# Designing a minibinder against the copper chaperone PCu(A)C

The target was PCu(A)C, a copper chaperone from Actibacterium mucosum, possibly represented here by a single domain. The binder was an 85-residue miniprotein.

Target sequence: MALAGFWALPLWAHDGHAVGTVEVEVMRAQAAGSQVDLILLLSNQGGTPVTLLALSTPGTATQVFGLPVSIPPSGVEVVTAELRFDGAVPGIFAVLLNFGADGVGPVTITPDKARQEIDNE

Starting binder: SGFYEAVKEIADEILEIALEAEDNNIPVDLEQVFAVLFELLYQMGFSDEEIEKFFDDEIEYLEEKGYTEQADYLAEKLDAYLAAQ

Structure prediction before any mutation:
Amino acid sequence: MALAGFWALPLWAHDGHAVGTVEVEVMRAQAAGSQVDLILLLSNQGGTPVTLLALSTPGTATQVFGLPVSIPPSGVEVVTAELRFDGAVPGIFAVLLNFGADGVGPVTITPDKARQEIDNE
Amino acid sequence: SGFYEAVKEIADEILEIALEAEDNNIPVDLEQVFAVLFELLYQMGFSDEEIEKFFDDEIEYLEEKGYTEQADYLAEKLDAYLAAQ
Repeated sequence: MALAGFWALPLWAHDGHAVGTVEVEVMRAQAAGSQVDLILLLSNQGGTPVTLLALSTPGTATQVFGLPVSIPPSGVEVVTAELRFDGAVPGIFAVLLNFGADGVGPVTITPDKARQEIDNE
Repeated sequence: SGFYEAVKEIADEILEIALEAEDNNIPVDLEQVFAVLFELLYQMGFSDEEIEKFFDDEIEYLEEKGYTEQADYLAEKLDAYLAAQ
């Protein structure tokens, strides 16, 4: 649902989804218990290849599928990760994307909480 | 350096997002947020002296915005980080 009010430019000014020449879109961030399932779309806006070497955040056990991920110039890749927090998943947190010599930077995640009304089994 | 200022803008944005979330009763683990910032600087190759200066600036920033408790907490975490080096 789009928020009502003054048209939208301040919200876009808060866009923190870029690391160096790589634009990052959070396609899915689903929290269940102490785990977040994360899917990122990485778009290399630069003229040289970049490679995602690591995705992490302190205080989690992180599994990233398919690393390293090479993204050609003007290319797009999808990265899937599972983050396991040592306790409850925060309502907002950041992950660090490390592209080695091409830079490192944060991406802010606001996870969607799964509504888990479990049948009594 | 210009690199320093660029990293500071990123850190300030993370802090502002986290503090605004806290002000709006969204659960935030501020210790975890600070740990992300320390790790960011570490991965960017900052020396301990550069990290100290960076967080001295961030502590002053938080104090100027009225986030005194958060500034004190960051100062405590910075002291612990430096003592462990």

The site was a largely nonpolar patch of target strands and loops, including P58, G91, I92, L96, V104 and P106, with polar N98 alongside. The binder met it with its first two helices and the loop between them.

All structures and outcomes here came from computation, and no affinity was measured. Each step mutated the best binder so far, called the reference, and was compared with it.

## 1. Position 29 in the loop

Binding-wise, the D29→M variant was predicted to be severely impaired. D29 had only grazed target P90, yet with methionine the binder had no reliable placement. So faint a contact does not explain the loss; the aspartate may have helped shape the binder's own loop.

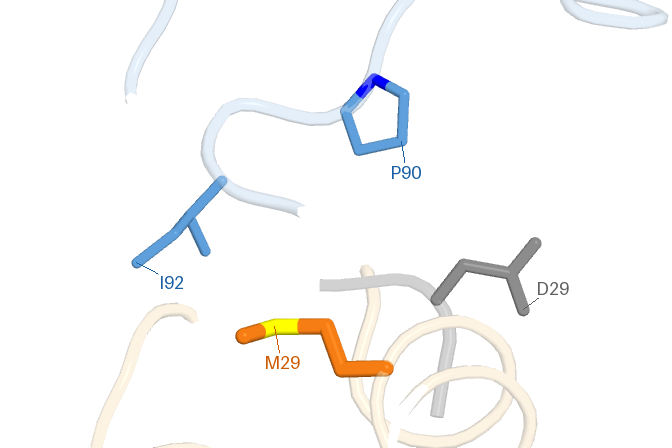
D29→M near target P90 and I92, with the old side chain gray, the new one orange and target residues blue. Only one of the repeated predictions is pictured each time, with dashes for its possible hydrogen bonds; the text counts only contacts that most of the models share.

## 2. Positions 13 and 14 in helix 1

In this model, E13→D/I14→L appeared to leave the binder better at binding the target. Position 13 made no steady contact with either side chain. I14 had rested on target P106, whereas L14 lay against A94. Leucine branches farther from the backbone and may have fitted this surface better, although neither mutation was tested alone. This variant became the reference.

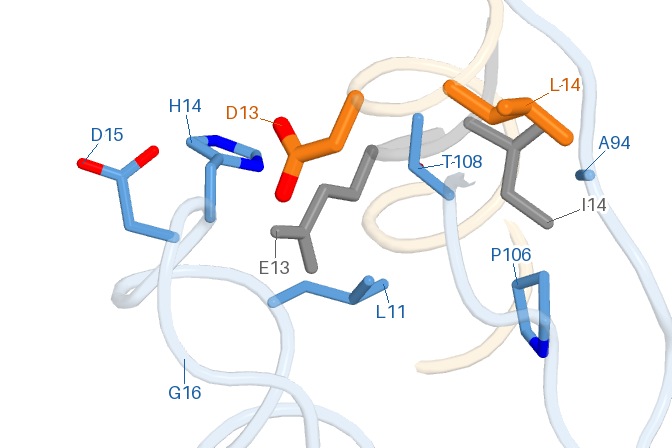
E13→D/I14→L, with target residues including A94, P106 and T108.

## 3. Position 39 in helix 2

There was reason to expect that E39→R made binding much weaker. E39 had leaned on target L96, as the nonpolar stem of a glutamate can. With the longer, oppositely charged arginine, no convincing complex emerged. Either size or charge could have been responsible.

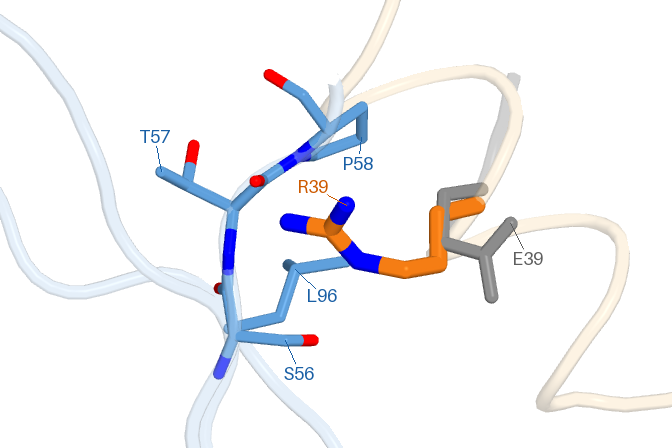
E39→R laid onto the reference pose, near target P58 and L96.

## 4. Positions 17, 26 and 39

The I17→L/I26→N/E39→M variant was computed to bind far less well. The original residues had covered target I92, G91 and L96, respectively, and the variant's position on the target was uncertain. Polar asparagine may have suited the loop contact poorly, but the three mutations could not be judged separately.

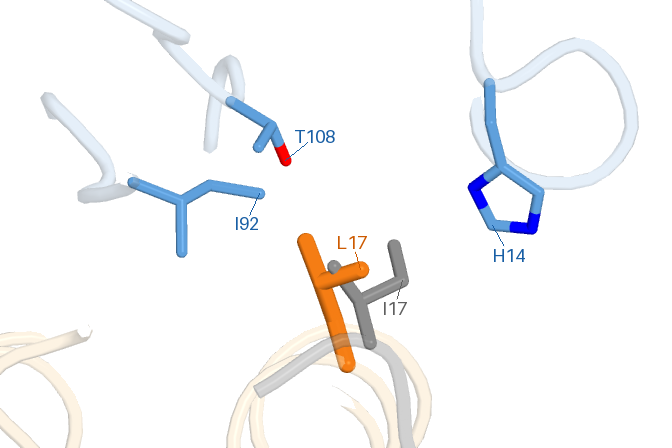
I17→L laid onto the reference pose, beside target H14, I92 and T108.

## 5. Position 32 in helix 2

In this model, Q32→N left the binder much worse at binding. Q32 had formed a hydrogen bond to target T57. Asparagine kept the amide but was one methylene shorter, and the binder no longer docked convincingly. The amide probably needed glutamine's reach.

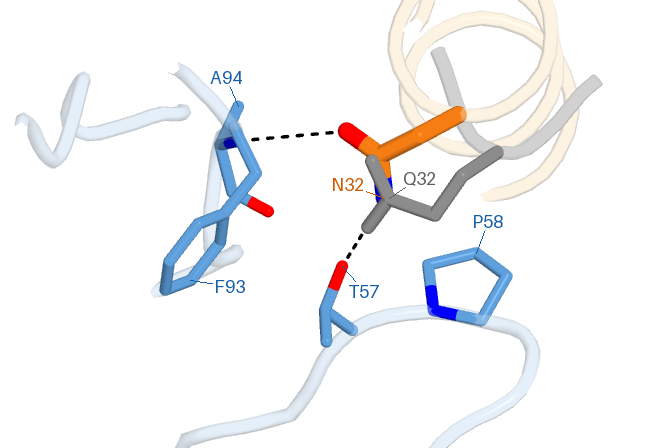
Q32→N beside target T57, P58, F93 and A94.

## 6. Position 35 in helix 2

A35→E was expected to weaken binding sharply. Both side chains rested on target P58, and the variant even gained hydrogen bonds from binder P27 and Q32 to the backbone of target I92 and A94, respectively. The contacts therefore did not explain the decline, though holding a carboxylate against a nonpolar ring may have been costly.

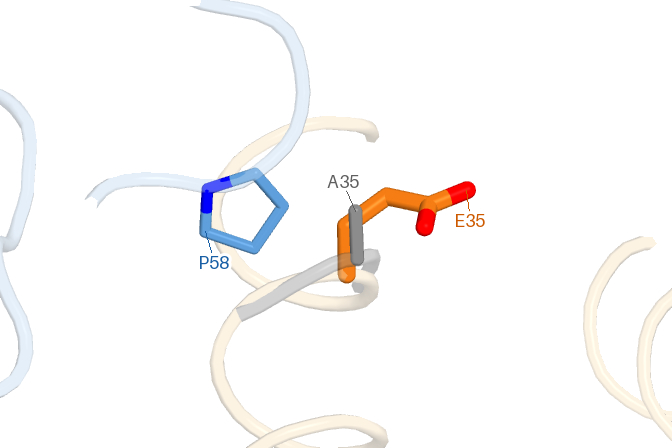
A35→E next to target P58.

## 7. Position 43 in helix 2

Binding-wise, the Q43→F variant was predicted to be impaired. Q43 had hydrogen-bonded to target N98 while lying against V104; phenylalanine, which lacks an amide, merely brushed both. The backbone bonds seen in step 6 reappeared, and binder V36 reached target A94, but these gains apparently did not compensate.

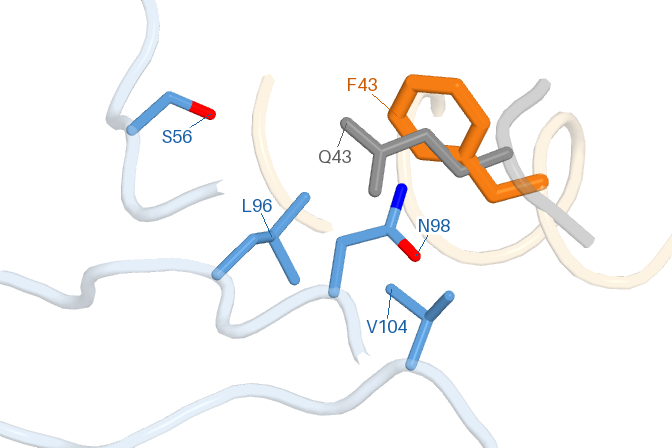
Q43→F among target S56, L96, N98 and V104.

## 8. Positions 17 and 27

In this model, I17→L/P27→A left a far poorer binder, with no dependable pose. I17 had touched target I92, and P27 had made a backbone-to-backbone hydrogen bond with target G91. Alanine can make the same bond, but proline's rigidity may have held the loop ready for it. The leucine could equally have been responsible.

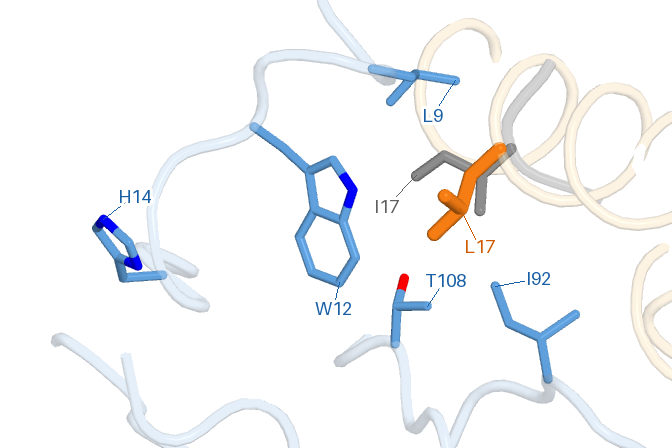
I17→L with target residues including W12, I92 and T108.

## 9. Positions 17, 26 and 28

There was reason to expect much weaker binding from I17→L/I26→L/V28→F. I17 and V28 had both met target I92, while I26 lay on G91. All the replacements were hydrophobic, yet no trustworthy complex formed, suggesting that shape mattered as well as nonpolar character around these residues.

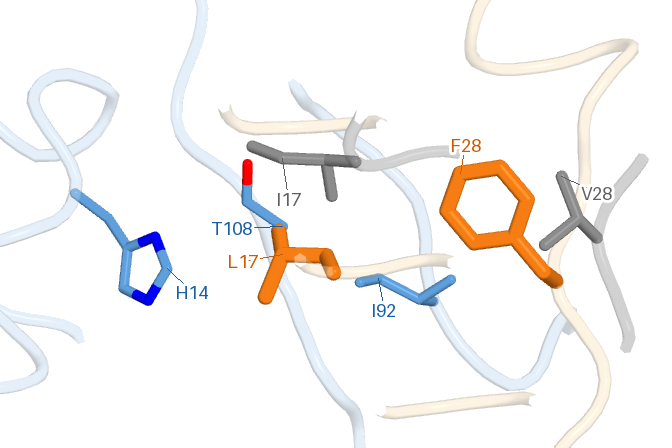
I17→L and V28→F near target H14, I92 and T108.

## 10. Positions 21, 40 and 43

Predicted binding was severely impaired in the A21→Y/L40→H/Q43→H variant, whose placement was unresolved. A21 had scarcely reached target I92, L40 had covered L96, V104 and P106, and Q43 had bonded to N98 beside V104. A polar imidazole on the hydrophobic patch was one plausible cause among the three.

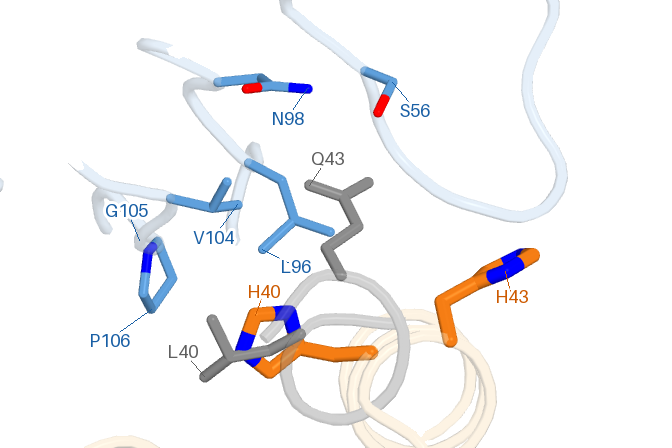
L40→H and Q43→H near target L96, N98, V104 and P106.

## 11. Positions 10, 27 and 39

In this model, I10→L/P27→L/E39→K made the binder much worse at engaging the target, and no clear pose remained. The mutations reshaped the contact with target P106, removed the proline bonded to G91 and reversed the charge beside L96. The lysine echoed the arginine of step 3, although it was not tested alone.

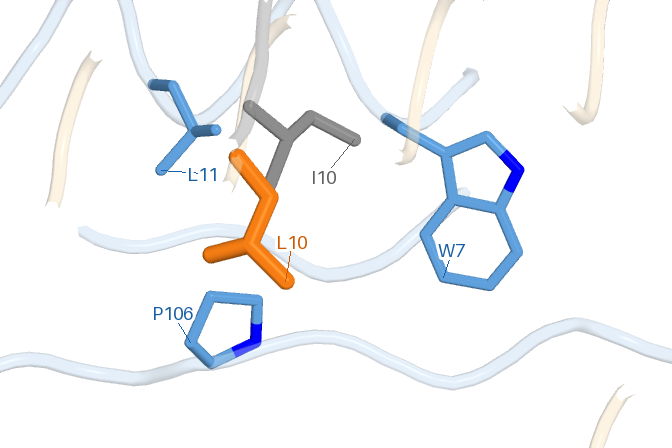
I10→L laid onto the reference pose, with target W7, L11 and P106.

## 12. Positions 10 and 43

I10→S/Q43→R was expected to make binding far weaker. Serine offered little of the nonpolar surface that I10 had placed on target P106, while arginine put a long cation where Q43 had met N98 and V104. Either might account for the absence of a credible complex.

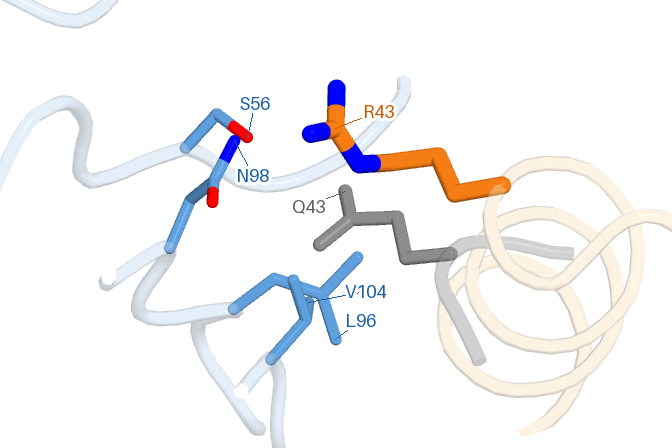
Q43→R beside target S56, L96, N98 and V104.

## 13. Positions 14 and 17

Binding-wise, the L14→V/I17→L variant was modelled as greatly impaired, with no settled placement. L14 had contacted target A94, which the shorter valine may have failed to reach, and I17 had contacted I92. Every variant carrying I17→L had fared badly, which made it suspect, but it always had companions.

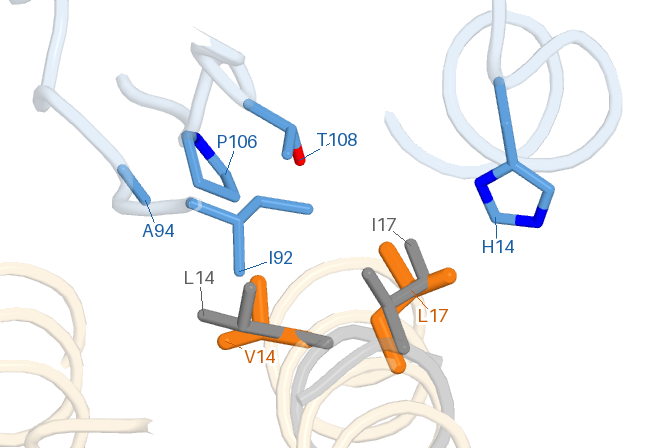
L14→V/I17→L laid onto the reference pose, near target I92, A94 and P106.

## 14. Positions 13, 27 and 40

In this model, D13→Q/P27→Q/L40→I left the binder much less able to bind. D13 had no lasting contact, so the likelier causes were losing the proline at target G91 or introducing a β-branched side chain over L96, V104 and P106. The pose was too uncertain to distinguish them.

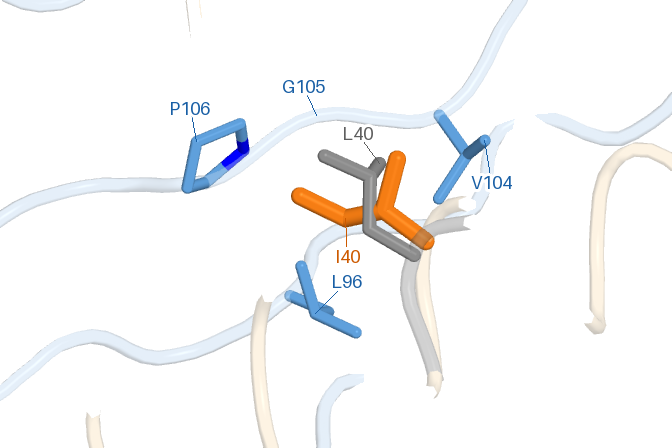
L40→I laid onto the reference pose, over target L96, V104, G105 and P106.

## 15. Positions 17, 27 and 36

There was reason to expect that I17→N/P27→N/V36→S weakened binding drastically. Polar side chains replaced the hydrophobic ones facing target I92, P58 and L96, and the proline at G91 was lost too. The binder found no convincing position, perhaps because such groups are costly to bury without hydrogen-bond partners.

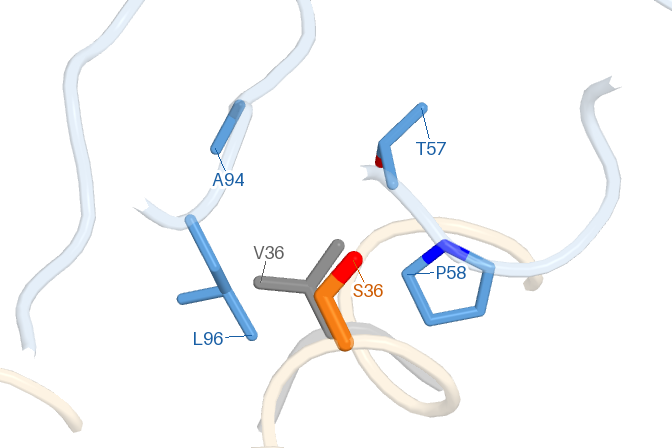
V36→S laid onto the reference pose, near target T57, P58, A94 and L96.

## 16. Positions 17, 26 and 44

The I17→M/I26→Y/M44→L variant was predicted to have improved binding. M17 kept the contact with target I92 and extended to T108. Where I26 had only rested on G91, Y26 covered G91 and I92 and hydrogen-bonded to the G91 backbone. L44 stayed on V104, as methionine had.

Binder P27 also settled against target G91 and gained a backbone bond to I92. Fuller coverage of this target loop plausibly explained the gain, though no single mutation could be credited. All three were carried forward.

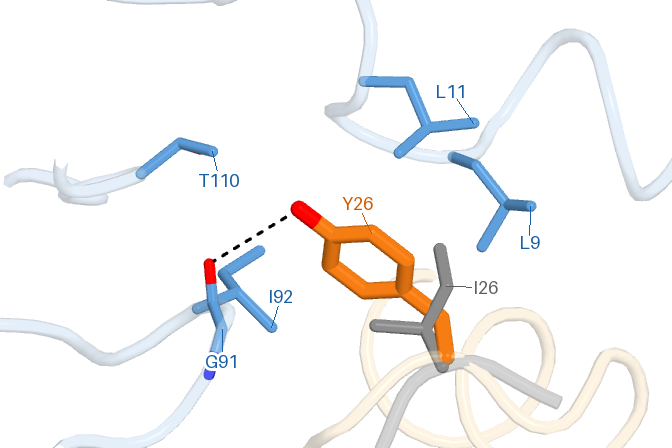
I26→Y with the old binder laid onto the new pose, near target L11, G91, I92 and T110.

## 17. Position 40 in helix 2

In this model, L40→F appeared to leave the binder far better at binding. In the reference, L40 touched target L96 and V104; F40 kept both and also covered G105 and P106. Glycine has no side chain, so it probably left room for a broad ring to lie against the strand. The pose shifted, and binder Y26 gained contact with target W12. This variant became the reference.

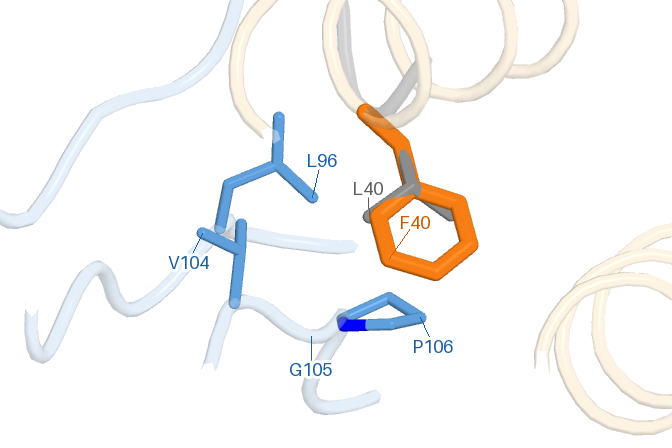
L40→F over target L96, V104, G105 and P106.

## 18. Positions 24, 39 and 43

N24→E/E39→K/Q43→N was expected to make binding much weaker, and it gave no reliable complex. N24 had made no steady contact, but E39 had rested on target P58 and L96, and Q43 had bonded to S56 and N98 while touching V104. The reversed charge or the shortened amide was the likelier cause.

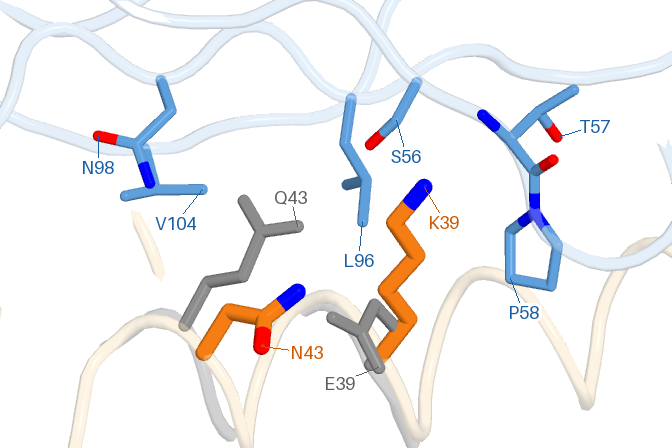
E39→K and Q43→N laid onto the reference pose, near target S56, P58, L96 and N98.

## The final design

The best design came from step 17 and carried E13→D/I14→L/I17→M/I26→Y/L40→F/M44→L. It had a confidently modelled interface and was predicted to bind far better than the starting binder.

Final binder: SGFYEAVKEIADDLLEMALEAEDNNYPVDLEQVFAVLFEFLYQLGFSDEEIEKFFDDEIEYLEEKGYTEQADYLAEKLDAYLAAQ

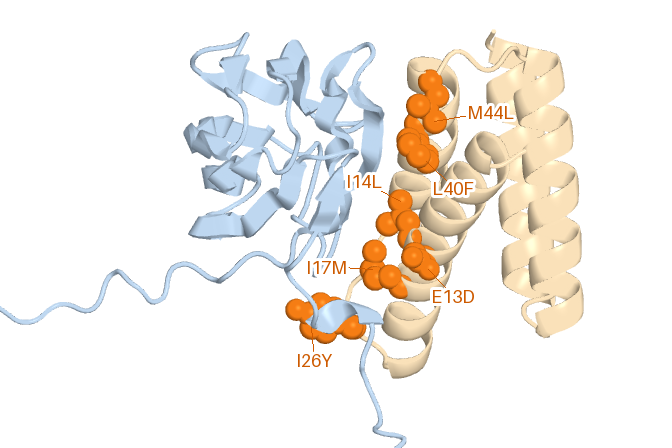
The final complex, with the target pale blue, the binder pale orange and the mutated side chains as orange spheres.

## What this target wants from a binder

The predictions favored well-fitted hydrophobic coverage, most clearly phenylalanine at binder position 40 over target L96 and V104 to P106. Around it, binder I10, L14, V36 and L44 supplied aliphatic contacts. At target W12, G91 and I92, the favored combination was flexible M17, aromatic Y26, small V28 and the backbone bonds of P27, although these were never tested singly.

The predictions also favored glutamines at binder positions 32 and 43, reaching target T57 and the S56/N98 pair, along with a small alanine at 35, glutamate at 39 and aspartate at 29.

They argued against methionine at 29, a shorter amide at 32, glutamate at 35, positive charge at 39 and phenylalanine at 43. With less certainty, since these came only in combinations, they also disfavored leucine at 17, replacing P27, and polar side chains over the hydrophobic patch.